How does a binder grip a surface that is part oily and part charged? On this type II toxin-antitoxin system HicA family toxin from the Parcubacteria group, a helix bearing both acidic and basic side chains lies beside strands with aliphatic and aromatic ones, flanked by polar loops. Water that a binder displaces from a polar group has to be paid for with a new partner. Nothing here is measured in a lab: every structure and every outcome comes from computed prediction.

The target sequence: MSRLKNWSFKDLENFLRDYKFNLGHIEGSHYFFNGRVNGIDRVVQVIYSKKEKGGQSDKTMKFAVKHSGIPKEYFMEWKASRSVHNEIID

The starting binder, a nanobody: QVQLQESGGGLVQAGGSLRLSCAASGRTSSIVIIGWFRKAPGKEREFVAAISWSTGNIYYADSVKGRFAFSRDNAKNTVYLQMNSLKPEDTAVYYCVAFAEPDDDDDYGDIYDYWGQGTQVTVSS

A model of the two together, with the target as the first chain:
Amino acid sequence: MSRLKNWSFKDLENFLRDYKFNLGHIEGSHYFFNGRVNGIDRVVQVIYSKKEKGGQSDKTMKFAVKHSGIPKEYFMEWKASRSVHNEIID
Amino acid sequence: QVQLQESGGGLVQAGGSLRLSCAASGRTSSIVIIGWFRKAPGKEREFVAAISWSTGNIYYADSVKGRFAFSRDNAKNTVYLQMNSLKPEDTAVYYCVAFAEPDDDDDYGDIYDYWGQGTQVTVSS
């Protein structure tokens, strides 16, 4: 039941940065973050829109979990305490 | 609308340095990300460096990490790109680009990109 609620664009940007993702490409409102998780190269696309300033959609957050390769519980831990699981980075 | 004024390009020898400046004006409070892209002849436009306006996170393309340094003067709405250890491969037109919220609050067109005129950087061997 644990949906990732109340993630702003800023939260998602900071989360990805803390997991050592880097902004690799920008096209319009599409931001492409590149990282390496569990030895696999990952690309996470985040879409900025005014409609989502107060929170990312459930769809956006589901794709962020899937494409980052970072477990959903690590997102929740970071949101609560800014904790980072360094063992999966690289 | 955001206006961007670039400066600092020029001709420099390999191994040299240049500092690019970009002053932003207009609706600068709407900026989400501002940074630099470059275009060399026969190549696609390439991301160089950027800063997230709200977080202060700075990002670099792998090709320039360790050689270029991005900085920001919040009081003047100005960003800088210090380019060190320049190589002939860095030769390009460098564009300051701001990605900003649109003026129309109800529009689905959510981010507009605003481009400077570009400044030529030429690195001779």

Residues are numbered sequentially along each chain, not by an antibody scheme. Each round makes one substitution in the template, the best design so far, and is compared with it.

Q: We begin in the binder's CDR1. Ile33Phe: good idea or bad idea for binding?

A: Good idea; predicted affinity rises. The isoleucine rests only against the target's Tyr31. Phenylalanine keeps that contact and also reaches the target's Phe9, Leu23 and Ile26. The broader ring probably covers a hydrophobic patch that the smaller side chain leaves partly open. Ile33Phe joins the template.

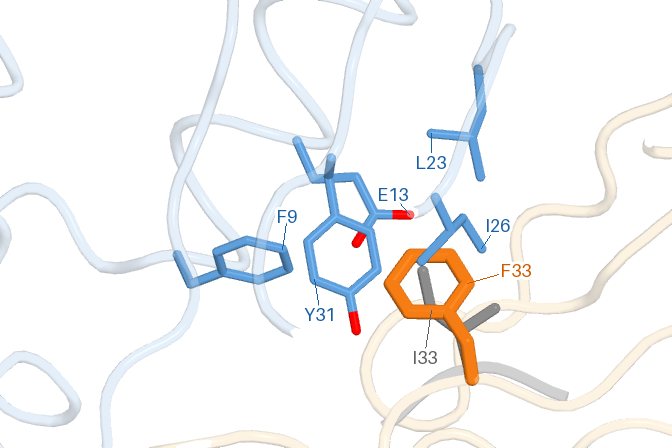
Ile33Phe near target Phe9, Leu23, Ile26 and Tyr31, with the old side chain gray, the new one orange and target residues blue. Each close-up shows one of several predicted models, with close polar atoms joined by dashes; only those that persist from model to model count as bonds in the text.

Q: What is the binding consequence of Glu101Tyr, in CDR3?

A: Reduced binding is predicted. The glutamate hydrogen-bonds to the target's Tyr48 and lies against both Tyr48 and Lys50. Tyrosine trades its negative charge for a bulky ring, and the model cannot place this variant reliably, so there are no new contacts to explain the drop. The template keeps glutamate.

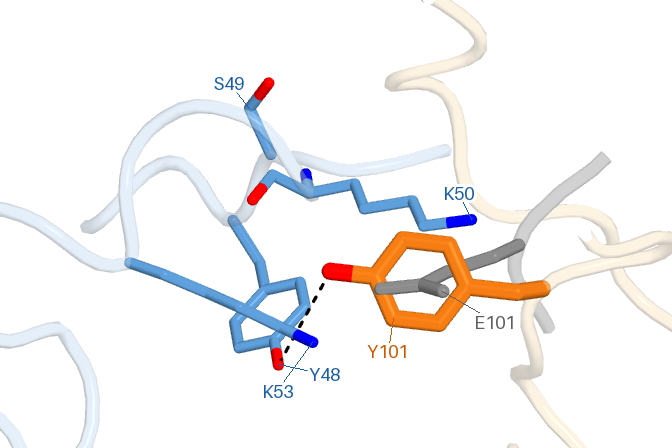
Glu101Tyr beside target Tyr48, Ser49 and Lys50.

Q: Before Phe99Leu goes on the order sheet, does it hurt binding?

A: Yes, predicted binding suffers badly. This CDR3 phenylalanine sits against the target's Ile26, and with leucine no dependable pose emerges. Leucine is hydrophobic too, so the ring's size and flat shape seem to matter, whether for meeting Ile26 or for bracing the binder's own loop. Phenylalanine stays.

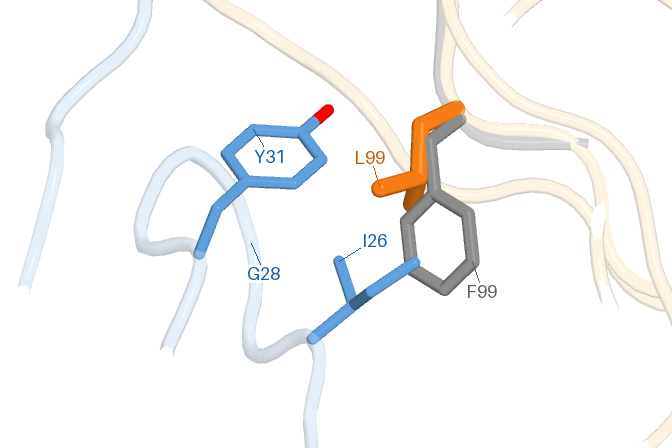
Phe99Leu, laid onto the template's pose, near target Ile26, Gly28 and Tyr31.

Q: Is Glu101Gly a good idea or a bad one?

A: A bad one; modelled binding drops. Glycine has no side chain to reach the target's Tyr48 or Lys50, and it can make CDR3 floppier. Either could contribute, though the variant's position on the target is too uncertain to tell. The template is unchanged.

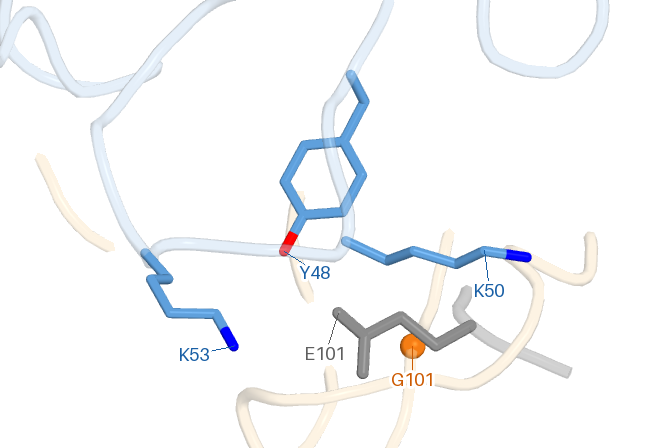
Glu101Gly near target Tyr48 and Lys50.

Q: How would you sum up the effect of Ser54Asn, in CDR2?

A: Essentially unaltered binding, by prediction. Serine only grazes the target's Lys10, and asparagine does the same. This position appears to lie on the rim, where one small polar residue serves about as well as another. With nothing gained, serine stays.

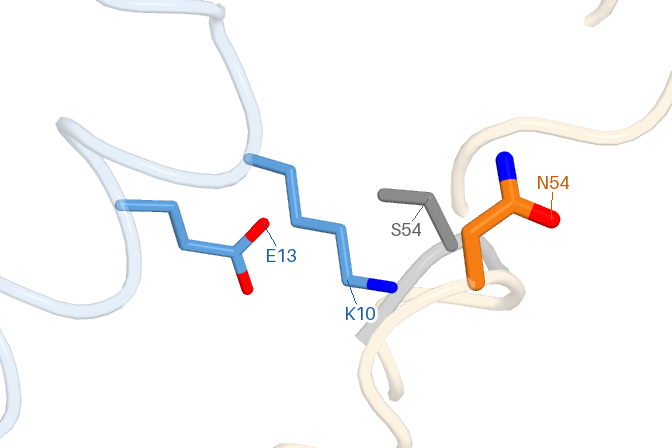
Ser54Asn near target Lys10 and Glu13.

Q: Would Tyr59Thr, also in CDR2, hurt binding?

A: Yes, the computed loss is large. The tyrosine hydrogen-bonds to the target's Glu13 and nestles against Glu13, Arg17, Asn22, Leu23 and Phe33, bridging helix and strands. Threonine also has a hydroxyl, but is presumably far too short to span that space, and no convincing complex results. We keep tyrosine.

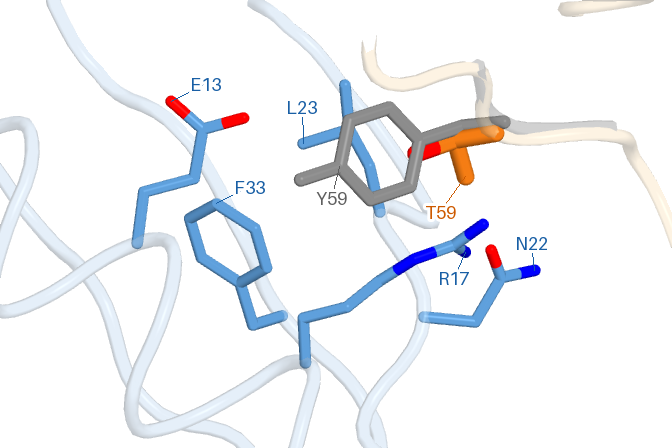
Tyr59Thr, laid onto the template's pose, among target Glu13, Arg17, Asn22, Leu23 and Phe33.

Q: And Phe99Gly: good or bad for binding?

A: Bad; predicted binding falls sharply. Glycine removes the whole side chain that meets the target's Ile26, and the model finds no settled arrangement. Like the leucine result, this suggests that the ring does more than its modest contact implies. Phenylalanine remains.

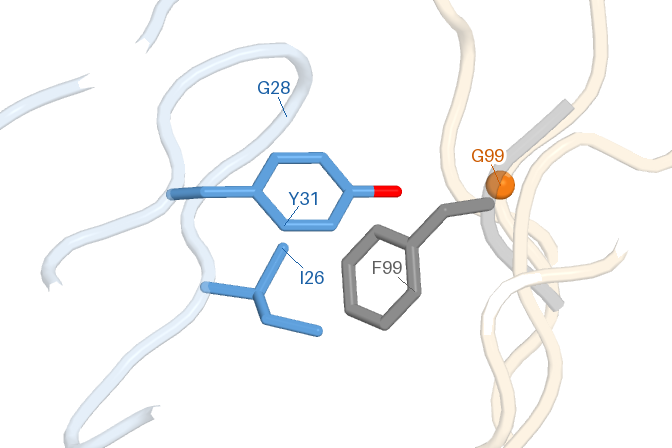
Phe99Gly near target Ile26, Gly28 and Tyr31.

Q: What does Asn57Ile, in CDR2, mean for binding?

A: Little change is expected. Asparagine hydrogen-bonds to the target's Glu13 and Asn14 and leans on Arg17. Isoleucine gives up both bonds but lies against Glu13 and Arg17. Charged side chains have nonpolar stems, and packing on those may make up for the lost bonds. The template keeps asparagine.

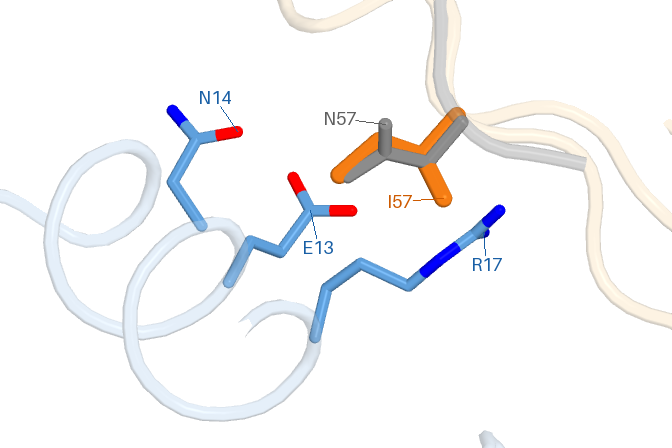
Asn57Ile beside target Glu13, Asn14 and Arg17.

Q: Suppose we order Asn57Asp. Does binding suffer?

A: Yes, severely in the prediction. Aspartate has nearly the shape of asparagine, but replaces a hydrogen-bond donor with a negative charge next to the target's Glu13. No trustworthy pose is found. Since isoleucine is tolerated without those bonds, repulsion from Glu13 is the likelier cause, despite the nearby Arg17. Aspartate is set aside.

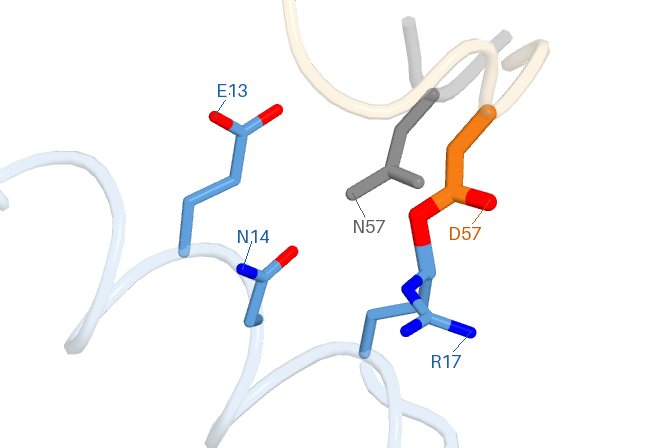
Asn57Asp beside target Glu13, Asn14 and Arg17.

Q: Over in CDR3, is Ile111Thr a good idea or a bad idea?

A: A good idea; computed affinity goes up. Isoleucine presses against the target's Gly28, Ser29 and Tyr48 without hydrogen-bonding to any of them. Threonine still touches Tyr48 and adds hydrogen bonds to the target's Gly28 backbone and to its Tyr31. The binder's neighbouring Asp110 also gains a bond to target Ser29. A small hydroxyl-bearing residue seems to suit this polar loop better than a purely oily one. Ile111Thr is carried forward alongside Ile33Phe.

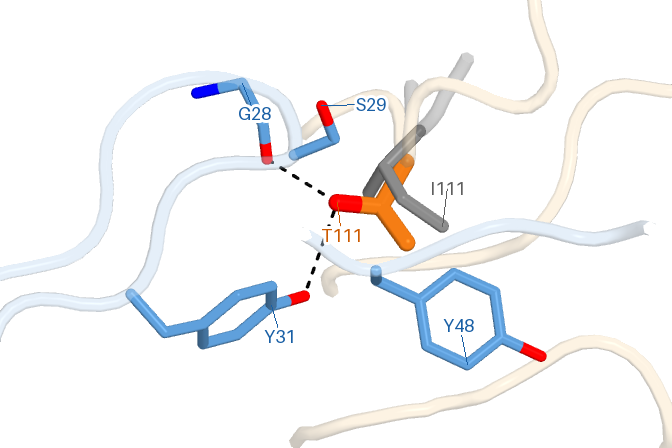
Ile111Thr among target Gly28, Ser29, Tyr31 and Tyr48.

Q: What is the consequence of Phe99Tyr for binding?

A: Reduced binding in the model, though the loss is less drastic than with leucine or glycine. Tyrosine meets the target's Ile26 just as phenylalanine does, so the contacts alone do not explain it. Perhaps the ring preserves the fit while the added hydroxyl finds no partner. Phenylalanine stays in the template.

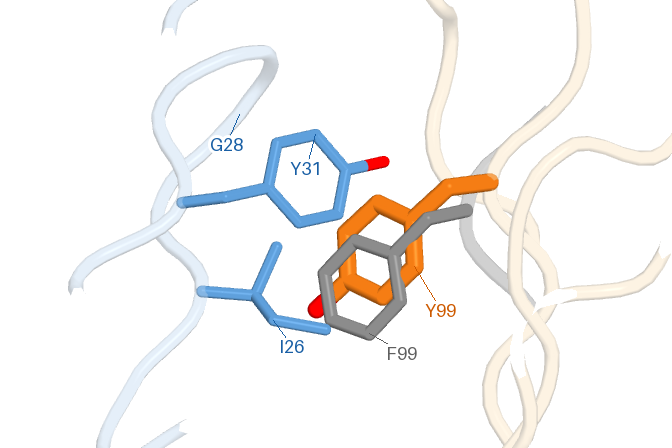
Phe99Tyr near target Ile26, Gly28 and Tyr31.

Q: Before we commit to Ser52Arg in CDR2, does it harm binding?

A: Yes, predicted binding suffers greatly. The serine hydrogen-bonds to the target's Glu13. Arginine could in principle form a salt bridge there, yet the variant cannot be docked with any certainty. The likely trouble is size: a gap that a serine hydroxyl spans leaves little room for so long a side chain. Serine is retained.

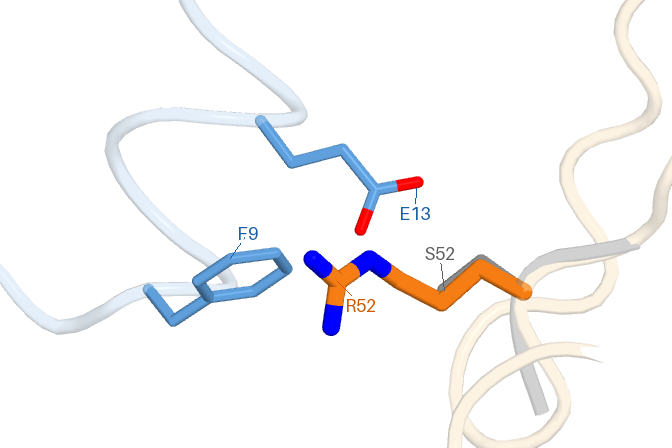
Ser52Arg, laid onto the template's pose, near target Phe9 and Glu13.

Q: Phe33Gly in the binder's CDR1: good idea or bad?

A: Bad idea; modelled binding plunges. The ring lies against the target's Phe9, Leu23, Ile26 and Tyr31, while glycine offers them nothing and yields no credible pose. Glycine, isoleucine and phenylalanine together suggest that filling this hydrophobic patch is what counts. The ring stays.

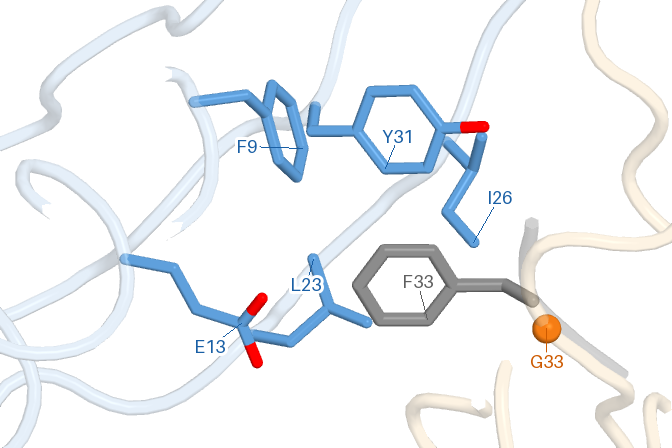
Phe33Gly, laid onto the template's pose, near target Phe9, Leu23, Ile26 and Tyr31.

Q: How would you summarise Asn57Tyr?

A: Weaker binding is predicted. Tyrosine keeps the contact with the target's Arg17 but loses the hydrogen bonds to Glu13 and Asn14. The backbone of the binder's Ile58 also loses its bond to Arg17. Unlike isoleucine, tyrosine makes no compensating contact with Glu13, and its bulk may nudge the loop away from the helix. We keep asparagine.

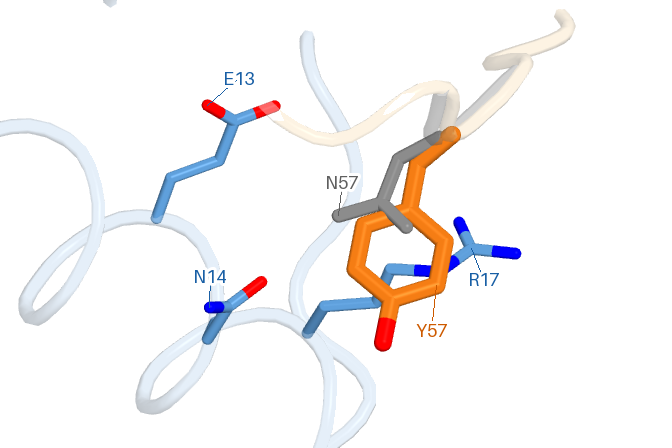
Asn57Tyr beside target Glu13, Asn14 and Arg17.

Q: If Thr55Asp, in CDR2, goes on the order sheet, does it hurt?

A: Yes, expected binding falls a long way. Threonine rests on the target's Lys10 and Glu13 and hydrogen-bonds to Glu13. Aspartate might pair with the lysine, but the model reaches no firm placement. As at binder position 57, swapping a donor for an acid beside Glu13 probably brings like charges together. Threonine stays.

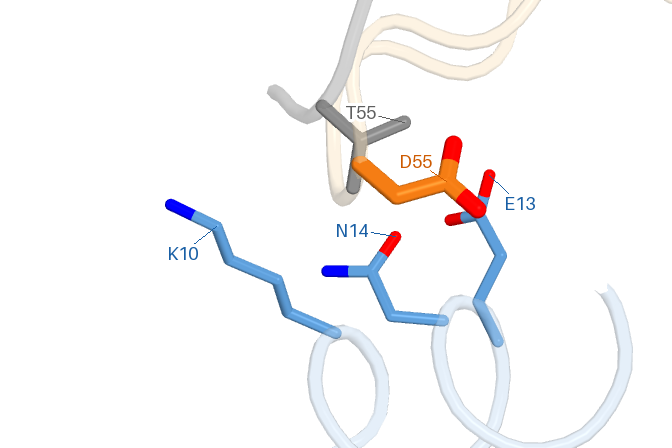
Thr55Asp, laid onto the template's pose, near target Lys10, Glu13 and Asn14.

Q: On the present template, is Glu101Tyr a good idea or a bad idea?

A: A good idea; predicted affinity rises. Here the glutamate hydrogen-bonds to the target's Tyr48 and packs against it, but no longer against Lys50. Tyrosine bonds to the Tyr48 backbone and lies along Tyr48, Ser49 and Lys50. Meanwhile the binder's Phe33 gains contact with target Tyr48 and loses it with Phe9.

This same substitution is unfavourable in round two, and the only difference between the templates is Ile111Thr. The threonine's hydrogen bonds may hold CDR3 where the ring can be accommodated, though that is an inference. A verdict on a substitution belongs to the background in which it is tried. Glu101Tyr enters the template.

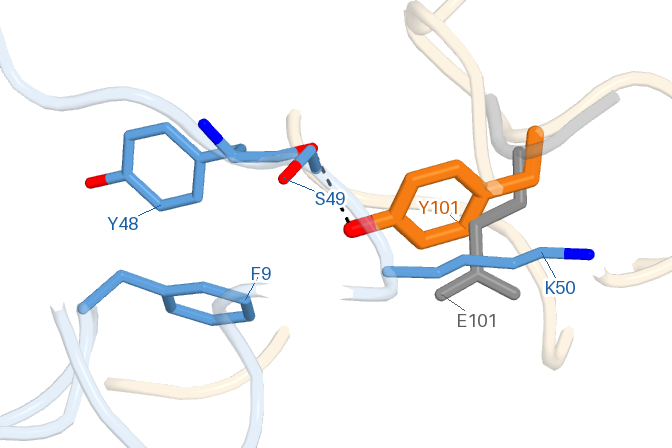
Glu101Tyr beside target Tyr48, Ser49 and Lys50.

The best design overall carries Ile33Phe, Ile111Thr and Glu101Tyr. It is predicted to bind far better than the starting nanobody, with moderate confidence in its modelled interface.

Its sequence: QVQLQESGGGLVQAGGSLRLSCAASGRTSSIVFIGWFRKAPGKEREFVAAISWSTGNIYYADSVKGRFAFSRDNAKNTVYLQMNSLKPEDTAVYYCVAFAYPDDDDDYGDTYDYWGQGTQVTVSS

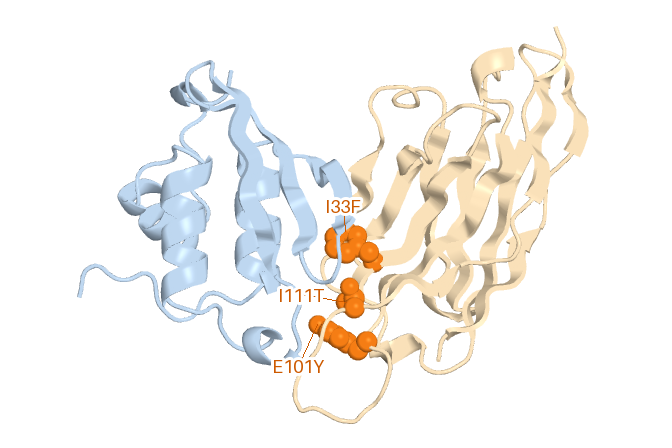
The whole final complex, with the target pale blue, the binder pale orange and side chains that differ from the start as orange spheres.

So what does this target want? Against its strands, the predictions favor aromatic rings: binder Phe33 over target Leu23, Tyr31 and Tyr48, binder Phe99 against Ile26, and binder Tyr59 reaching from the strands to Glu13. Around that glutamate they favor compact, uncharged hydrogen-bond donors, namely the binder's Ser52, Thr55 and Asn57, although isoleucine also serves at 57 and position 54 accepts serine or asparagine. At the target's loops they favor a small hydroxyl at binder position 111, bonding to Gly28 and Tyr31, and, with that threonine in place, a tyrosine at 101 lying along Tyr48 to Lys50.

The predictions argue against acids at binder positions 55 and 57, bulky residues at 52 and 57, a tyrosine hydroxyl at 99, glycine at 101, and any of the tested ways of shrinking the rings at 33, 59 and 99.